A phenylalanine stands out from one helix of RimI, the ribosomal protein S18 acetylase of Acinetobacter, offering an aromatic ring amid a largely charged surface. The binder facing it is a nanobody of 116 residues. Every structure and binding outcome here comes from computer prediction, with no laboratory measurement behind it.

Target sequence: MFIIRPTEDKDLDPILELWENCGITRPWNHPETDFFRKMTQKDNLFLVAEKDNTVIGSIMGGYDGHRGWIHYLAVHPSHQRIGIATALMQNIERRLIAVGCPKVQLMVRADNTSVIDFYEQLDFEKIESVSLGKRLIKD

Starting nanobody: EVQLVESGGGLVQAGGSLGLSCSASGLTFRILASGWYRQAPGKQREFVARISSSGSINYADTVKGRFTISRDNAKNTVYLQMNSLKPEDTAVYYCSSYIENQGRYWGQGTLVTVSS

Predicted complex (target, then binder):
């Protein structure tokens, strides 16, 4: 049995380990910076899944006043296929709805067909657009 | 880059107290969180205490009520006050800080020995 709760500062090391084990960070990323910046927002949209006092999943949601966003959805490889990712998504969607968010979006690598299929089963649709990015602060 | 320097380690009798400090220095940087970890001989490094830039404080269960973490932002220094020390607190204590957009830095460690 697992629970879903807002992330706490004590979850830093467990979350960083989870993200590394899930392979969702790159060497040039600064996930600890993302963690602490998100924690200062105090929006209750950064969640963990916990089982037996162990962080086994995470989701980082956000609402910028126009759209909701999902980052860092992760489930430990040893705990997959028991509905953790779906439960995290359902929880974050309820929270986004509660703050008036009308639509949530996310990005998935184009070649990650299994993850795309997961989100499509949750009623996400591909958006026909190009993603453009610009580095503002040197890594 | 950022350098972390610990001080305050040493030998203390069980039941005694010891204060550690860790100063951060370098070019322009912002500390997101600072904390202490320790490693006893033959054991893995373990978390002791952390204080975030927002002021949130966390302790390992084994030190709650005995250790107090604090910081002086003007000096970029974090402190660990250790009271009611036990022989099992004997370890090398490491300062660690997360620096915005730079990741995690470690100090060189300072030895704390608690004799019975």
């Amino acid at each position: 049995m697992f629970i879903i709760r807002p992330t706490e500062d004590k979850d830093l090391d467990p979350i960083l380990e989870l993200w590394e084990n899930c392979g969702i960070t790159r060497p040039w990323n600064h996930p600890e910076t993302d963690f602490f910046r998100k924690m200062t927002q105090k929006d209750n949209l950064f969640l963990v899944a916990e089982k037996d006092n162990t962080v086994i999943g995470s989701i980082m949601g956000g609402y910028d006043g126009h759209r909701g966003w999902i980052h860092y959805l992760a489930v430990h490889p040893s705990h997959q296929r028991i509905g953790i990712a779906t439960a995290l998504m359902q929880n974050i969607e309820r929270r986004l709805i509660a703050v008036g968010c009308p639509k949530v979006q996310l990005m998935v690598r184009a070649d990650n067909t299994s993850v795309i299929d997961f989100y499509e089963q949750l009623d996400f649709e591909k958006i026909e657009s190009v993603s453009l990015g610009k580095r503002l602060i040197k890594d | 880059e950022v350098q972390l320097v610990e001080s305050g380690g040493g030998l203390v009798q069980a039941g005694g107290s010891l204060g550690l400090s860790c100063s951060a220095s370098g070019l322009t940087f912002r500390i997101l969180a600072s904390g202490w970890y320790r490693q006893a001989p033959g054991k893995q490094r373990e978390f002791v205490a952390r204080i975030s830039s927002s002021g949130s404080i966390n302790y390992a269960d084994t030190v709650k009520g005995r250790f107090t973490i604090s910081r002086d932002n003007a000096k970029n220094t974090v402190y660990l006050q250790m009271n009611s020390l036990k022989p099992e607190d004997t370890a090398v204590y490491y300062c660690s800080s997360y620096i915005e957009n730079q990741g995690r830095y470690w100090g060189q460690g300072t030895l704390v020995t608690v004799s019975s």

Residues are numbered sequentially along each chain, not by an antibody scheme. At the start, the binder's CDR1 lies against that phenylalanine, the target's Phe36. CDR2 meets the target's Asp9, Lys10, Leu12 and Asp13, while CDR3 reaches from Asp13 across to His30, Glu32, Thr33 and Arg37. Each design makes replacements in the reference, meaning the best binder so far, and is compared with it.

The binder's Asn58, in CDR2, rests against the target's Asp9 and Lys10. How does Asn58Val change affinity for the target?

Prediction: It probably raises it, and this design becomes the reference. Valine touches the same two residues, while the binder's Arg50 loses its salt bridge to the target's Asp13 and its Tyr98 leaves the target's Leu16. These contacts do not explain the gain.

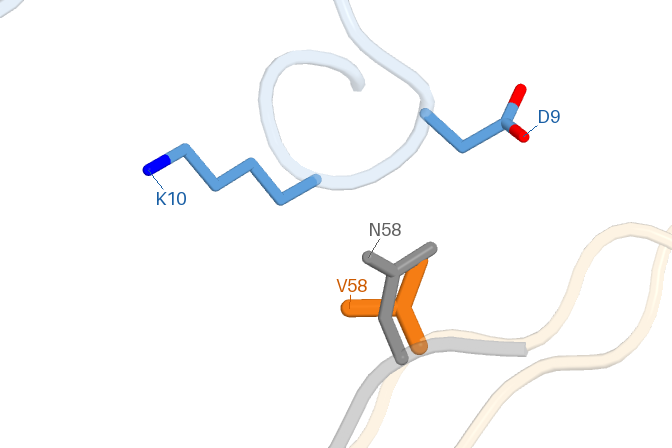
Asn58Val beside the target's Asp9 and Lys10, with the old side chain gray, the new one orange and target residues blue. Dashes in these pictures mark polar contacts in a single prediction; a bond that most other predictions lack is treated as absent in the text.

In CDR2, Ser52 has no lasting contact, and Val58 touches the target's Asp9 and Lys10. Does Ser52Tyr/Val58Tyr cost us anything in binding?

Prediction: Yes, a great deal. Tyr52 reaches the target's Asp9, Leu12 and Phe36, and Tyr58 keeps only Lys10. Tyr52 also hydrogen-bonds to the Asp9 backbone, while the binder's Arg50 gives up its own bond there and returns to Asp13. The two may compete for space, but the contacts offer no clear cause.

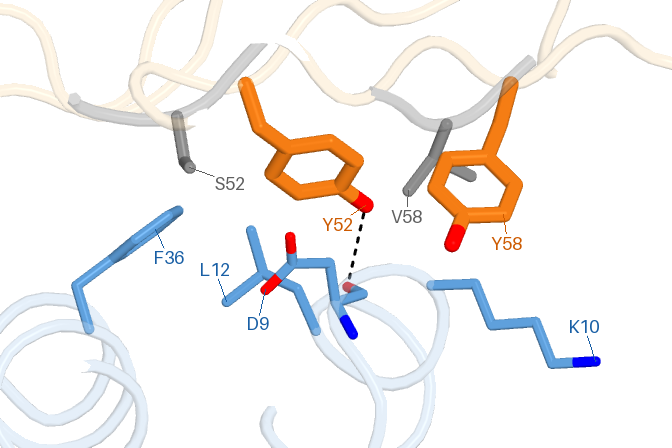
Ser52Tyr/Val58Tyr with the target's Asp9, Lys10, Leu12 and Phe36.

The binder's Arg50 bonds to the target's Asp9 backbone and touches Leu12, and Ser52 is still free. In CDR3, Asn101 makes backbone hydrogen bonds with the target's His30 and Thr33 and another bond to Arg37. True or false: Arg50His/Ser52Tyr/Asn101Leu would outperform the reference.

Prediction: True, and all three replacements carry forward. His50 only grazes the target's Asp13, while Tyr52 spreads over Asp9, Lys10, Leu12 and Phe36. Leu101 keeps the backbone bonds and settles against the target's His30, Thr33 and Asp139. The binder's Ser54 also gains a hydrogen bond to Asp9, though Val58 draws back. Perhaps the shorter histidine makes room for tyrosine, but no one replacement can take the credit.

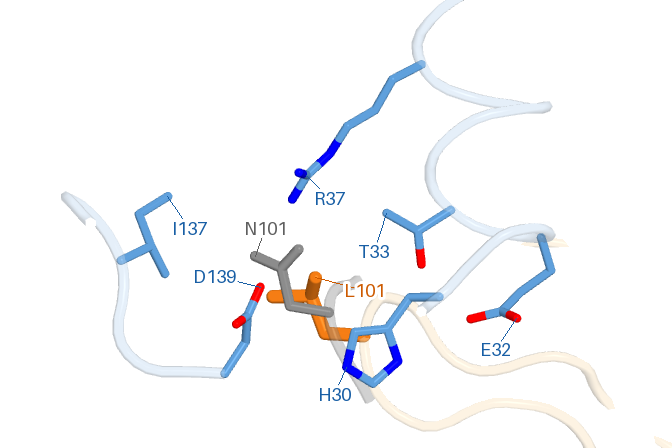
Asn101Leu among the target's His30, Thr33, Arg37 and Asp139.

Leu32 in CDR1 touches the target's Glu32, Thr33 and Phe36, and Leu101 lies against His30, Thr33 and Asp139. Would Leu32Ile/Leu101Arg be a stronger or a weaker candidate?

Prediction: Much weaker, it seems, with no reliable placement on the target. Either the altered branching at 32 or the long, charged side chain at 101 could spoil the fit.

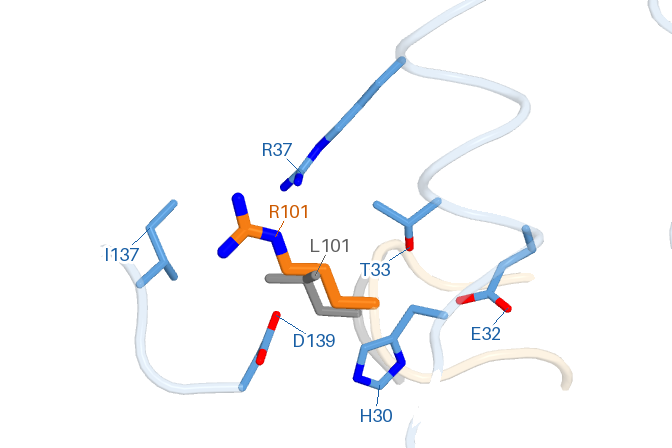
Leu101Arg laid onto the earlier pose, near the target's His30, Thr33, Arg37 and Asp139.

The binder's Tyr52 spans the target's Asp9, Lys10, Leu12 and Phe36. Would Tyr52Arg tighten or loosen the grip?

Prediction: Loosen it greatly, leaving the binding position uncertain. Arginine could in principle pair with Asp9, but it probably cannot replace a broad ring against the nonpolar Leu12 and Phe36, and it brings positive charge near Lys10.

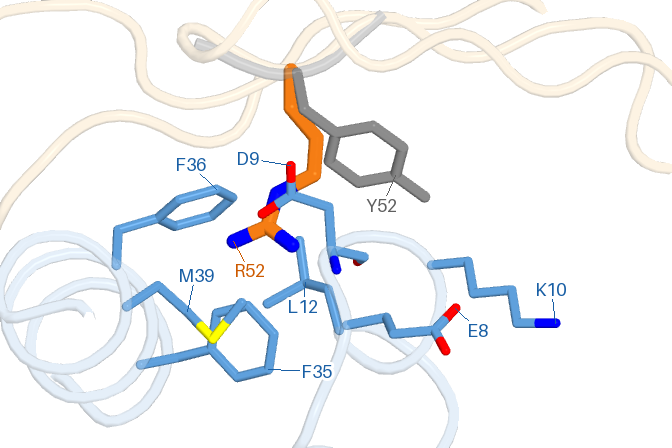
Tyr52Arg laid onto the earlier pose, with the target's Asp9, Lys10, Leu12 and Phe36.

In CDR2, Ser53 now just brushes the target's Phe36, and Val58 just brushes Lys10. Plainly put, does Ser53Ile/Val58Tyr help or harm binding?

Prediction: It helps, and this is the new reference. Ile53 rests on Phe36 and Tyr58 on Lys10, plausibly covering the ring and the lysine's hydrocarbon stem, although the binder's Glu100 loses its salt bridge to the target's Arg37. Tyrosines at 52 and 58 fared badly together earlier, so their value seems to depend on the surrounding residues.

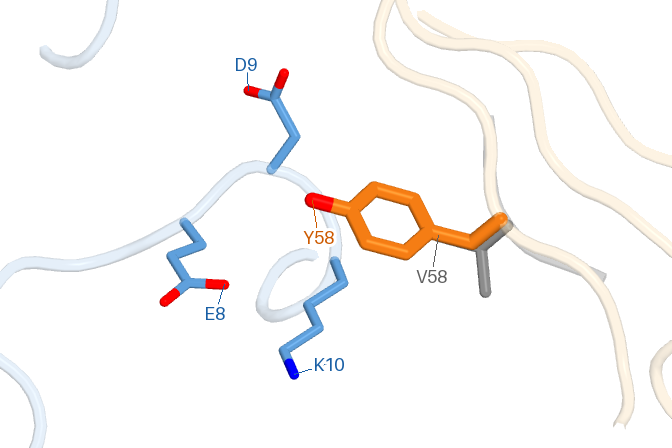
Val58Tyr beside the target's Glu8, Asp9 and Lys10.

Ser56 in CDR2 touches and hydrogen-bonds to the target's Asp9, while Leu101 meets His30, Thr33 and Asp139. What does Ser56Phe/Leu101His do to affinity?

Prediction: It probably lowers it sharply, and no dependable complex emerges. Phenylalanine has no hydroxyl to offer Asp9, and histidine is more polar than leucine, so either could be responsible.

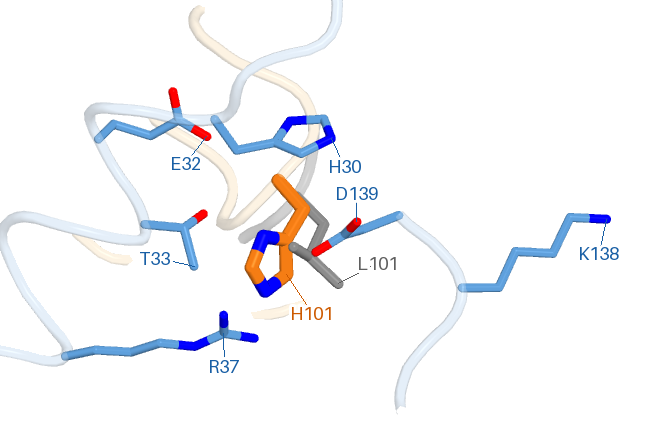
Leu101His laid onto the earlier pose, near the target's His30, Thr33 and Asp139.

The binder's Tyr52 covers the target's Asp9, Lys10, Leu12 and Phe36, and Ile53 adds to the cover on Phe36. Is there a binding cost to Tyr52His/Ile53Val?

Prediction: Yes, a heavy one, and the nanobody finds no convincing seat. Both side chains shrink, which may leave the nonpolar patch poorly covered.

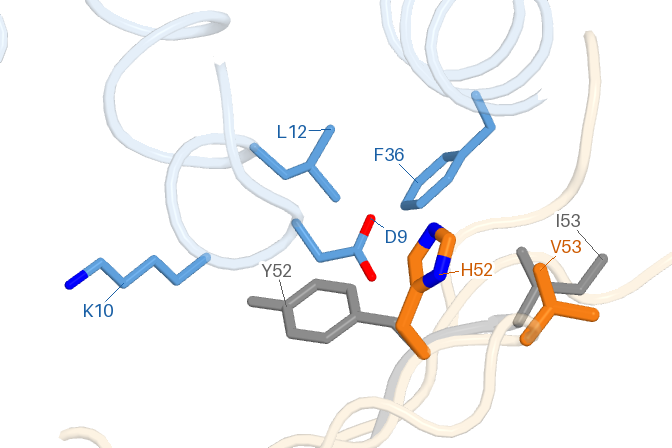
Tyr52His/Ile53Val laid onto the earlier pose, with the target's Asp9, Lys10, Leu12 and Phe36.

In CDR3, Leu101 meets the target's His30, Thr33 and Asp139, Gly103 makes a backbone bond with Glu32, and Arg104 forms a salt bridge with Asp13. True or false: Leu101Gln/Gly103Asp/Arg104Ser would bind better than the reference.

Prediction: False, it would fall far behind, without a trustworthy arrangement on the target. The loop loses a positive charge and gains a negative one near two acidic target residues. Repulsion is plausible, though the three effects cannot be separated.

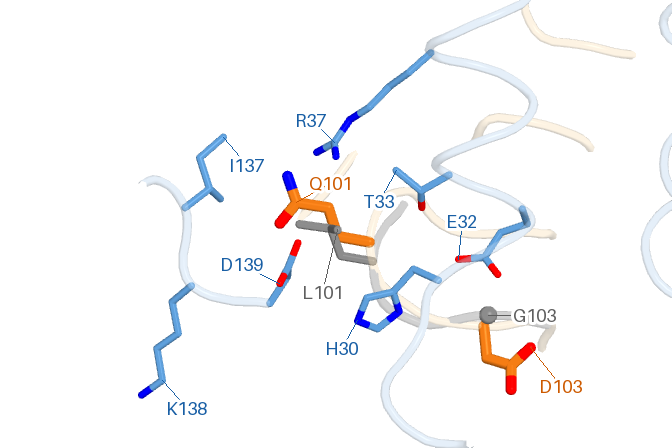
Leu101Gln/Gly103Asp laid onto the earlier pose, near the target's His30, Glu32, Thr33 and Asp139.

The binder's Glu100, in CDR3, leans on the target's Thr33. Would Glu100Pro make a stronger or a weaker binder?

Prediction: Far weaker, it seems. Proline keeps only a faint touch on Thr33, a small change for so large a loss. Its ring restricts the backbone and may strain the loop just before Leu101.

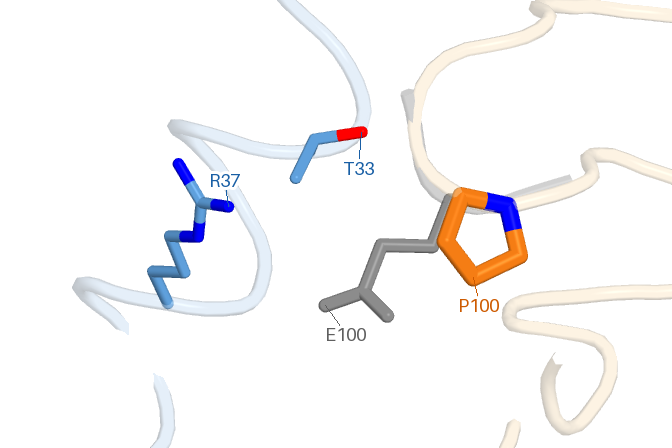
Glu100Pro with the target's Thr33 and Arg37.

The binder's Arg104 pairs with the target's Asp13. Would Arg104Tyr tighten or loosen the hold?

Prediction: Loosen it severely, with no settled binding position. A neutral tyrosine cannot form the salt bridge, and since nothing else is replaced, positive charge here looks important.

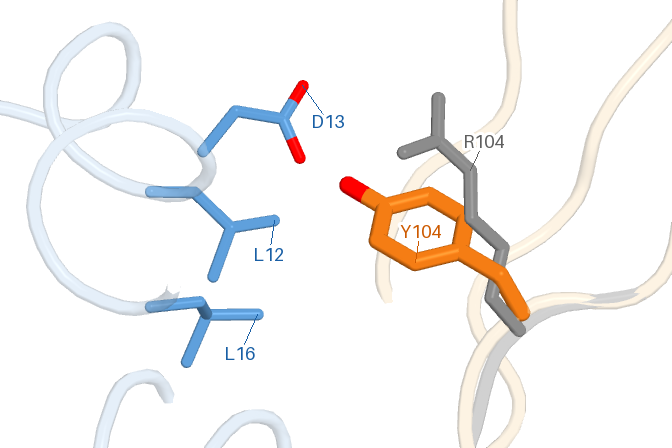
Arg104Tyr laid onto the earlier pose, with the target's Leu12, Asp13 and Leu16.

Ala33 in CDR1 touches the target's Phe36, and Leu101 lies against His30, Thr33 and Asp139. Does Ala33Gly/Leu101Asn help or harm?

Prediction: It harms binding. Gly33 loses Phe36, and Asn101 keeps the backbone bonds but otherwise rests only against His30. The binder's Glu100 regains its salt bridge with the target's Arg37, which apparently cannot offset the reduced packing.

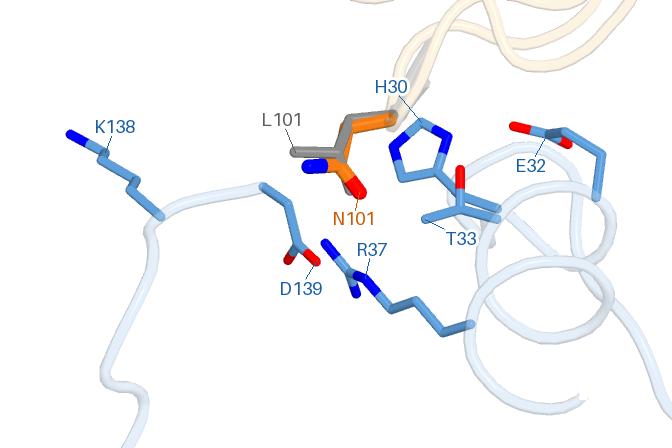
Leu101Asn among the target's His30, Thr33, Arg37 and Asp139.

The binder's Leu32 now sits against the target's Glu32 and Phe36. How does Leu32Ile alone change affinity?

Prediction: It probably lowers it. Isoleucine keeps both contacts, but the binder's Ala33 and Tyr52 come away from Phe36 as its Arg30 and Glu100 move in, and Glu100 again pairs with the target's Arg37. Branching closer to the backbone may shift how the loops enclose the ring.

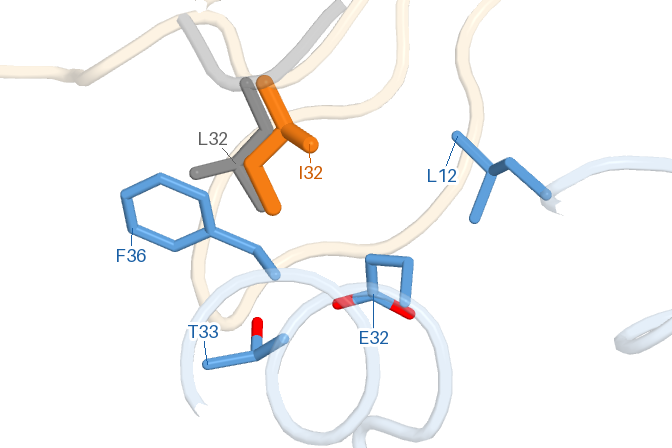
Leu32Ile with the target's Leu12, Glu32, Thr33 and Phe36.

The binder's Tyr52 and Ile53 share the target's Phe36, with Tyr52 extending to Asp9, Lys10 and Leu12, while Leu101 meets His30, Thr33 and Asp139. Does Tyr52Ser/Ile53Ser/Leu101Asn cost us any binding?

Prediction: Yes, a lot, and the complex cannot be modelled with assurance. These replacements restore three starting residues, and their small polar side chains presumably cover too little of the target.

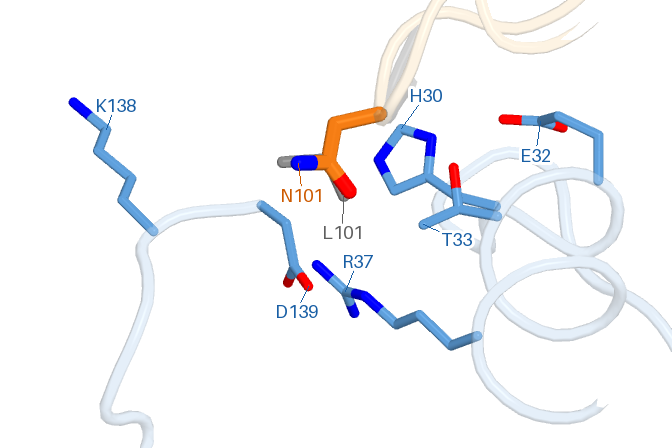
Leu101Asn laid onto the earlier pose, near the target's His30, Thr33 and Asp139.

The binder's Leu32 touches the target's Glu32 and Phe36, and Ser54 hydrogen-bonds to Asp9. Tyr98 in CDR3 lies along the target's Leu12, Leu16 and Glu32 and bonds to Asp13. True or false: Leu32Pro/Ser54Gly/Tyr98Lys would beat the reference.

Prediction: False, it would do far worse, with no credible docking. All three CDRs change together, losing a leucine, a hydroxyl and an aromatic ring, so the cause cannot be assigned.

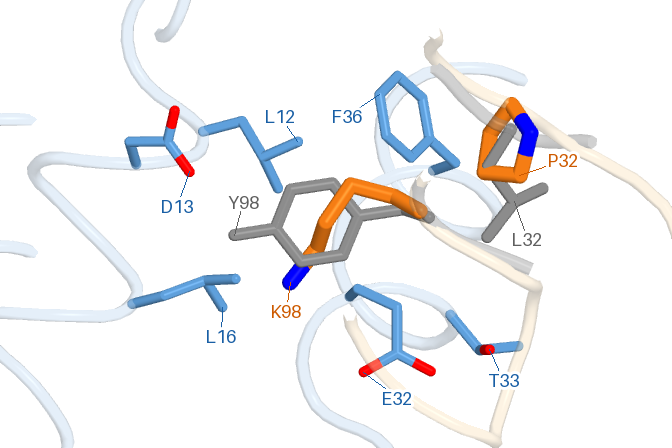
Leu32Pro/Tyr98Lys laid onto the earlier pose, with the target's Leu12, Asp13, Leu16, Glu32 and Phe36.

The binder's Tyr58 rests on the target's Lys10. Would Tyr58Gln be a stronger or a weaker candidate?

Prediction: Neither; it seems about equivalent, and the reference keeps tyrosine. Glutamine also lies against Lys10. The binder's Ser56 stops packing against the target's Asp9, and its Glu100 recovers the bridge to Arg37. Position 58 apparently needs no ring, which hints that Ile53 mattered in their joint gain.

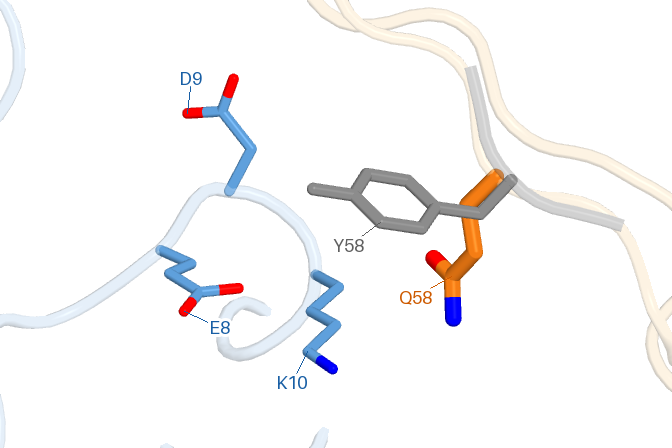
Tyr58Gln beside the target's Glu8, Asp9 and Lys10.

The binder's Tyr98 touches the target's Leu12, Leu16 and Glu32 and hydrogen-bonds to Asp13. Would Tyr98Arg tighten or loosen the grip?

Prediction: Loosen it considerably. Arginine keeps those neighbors and forms a salt bridge with Asp13, but the binder's Arg104 loses its own, and Leu101 no longer packs against the target's His30. One bridge seems merely to displace another, while a charged group replaces the ring beside two leucines.

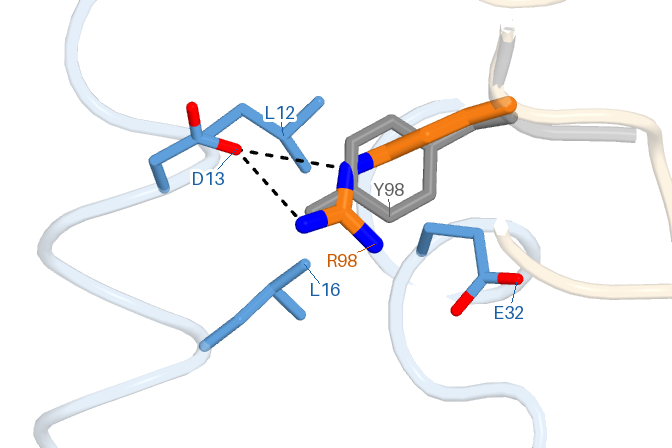
Tyr98Arg with the target's Leu12, Asp13, Leu16 and Glu32.

Leu101 in the binder meets the target's His30, Thr33 and Asp139, and Gly103 bonds through the backbone with Glu32. Does Leu101Val/Gly103Arg help or harm?

Prediction: It harms binding badly. Val101 keeps the backbone bonds but stops packing against Thr33. Arg103 loses the Glu32 bond and finds no lasting partner, despite its complementary charge. The loop may need glycine's flexibility, though valine could share the blame.

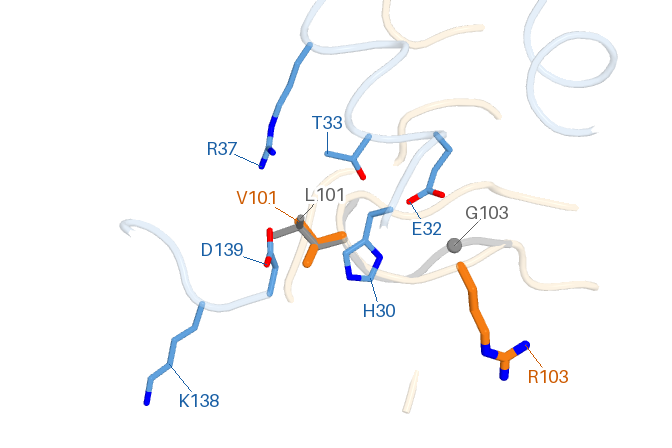
Leu101Val/Gly103Arg near the target's His30, Glu32, Thr33 and Asp139.

The best design overall is the reference established by Ser53Ile/Val58Tyr, which differs from the start by Arg50His/Ser52Tyr/Ser53Ile/Asn58Tyr/Asn101Leu. It is predicted to bind far better than the starting nanobody, although confidence in its modelled interface is only moderate.

Final nanobody: EVQLVESGGGLVQAGGSLGLSCSASGLTFRILASGWYRQAPGKQREFVAHIYISGSIYYADTVKGRFTISRDNAKNTVYLQMNSLKPEDTAVYYCSSYIELQGRYWGQGTLVTVSS

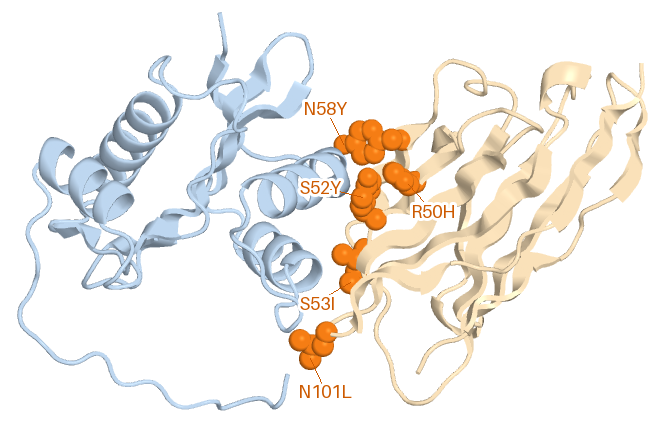
The whole final complex, with the target pale blue, the binder pale orange and side chains that differ from the start as orange spheres.

The predictions favor a binder that surrounds the target's Phe36 with fitted nonpolar side chains: Leu32, Ala33, Ile53 and the ring of Tyr52, which also reaches the target's Leu12. They favor polar partners for the target's aspartates, with the hydroxyls of Ser54 and Ser56 at Asp9, and Tyr37, Tyr98 and the charged Arg104 at Asp13. Tyr98 also covers the target's two leucines. In CDR3, Leu101 and Gly103 supply backbone bonds to the target's His30, Thr33 and Glu32, though neither was replaced alone. Binder position 58 accepts tyrosine or glutamine, and a salt bridge to the target's Arg37 appears dispensable.

The same predictions argue against trading the binder's Tyr52 or Tyr98 for arginine, removing the charge at 104, putting proline at 100 or isoleucine at 32, and shrinking the side chains around the target's Phe36.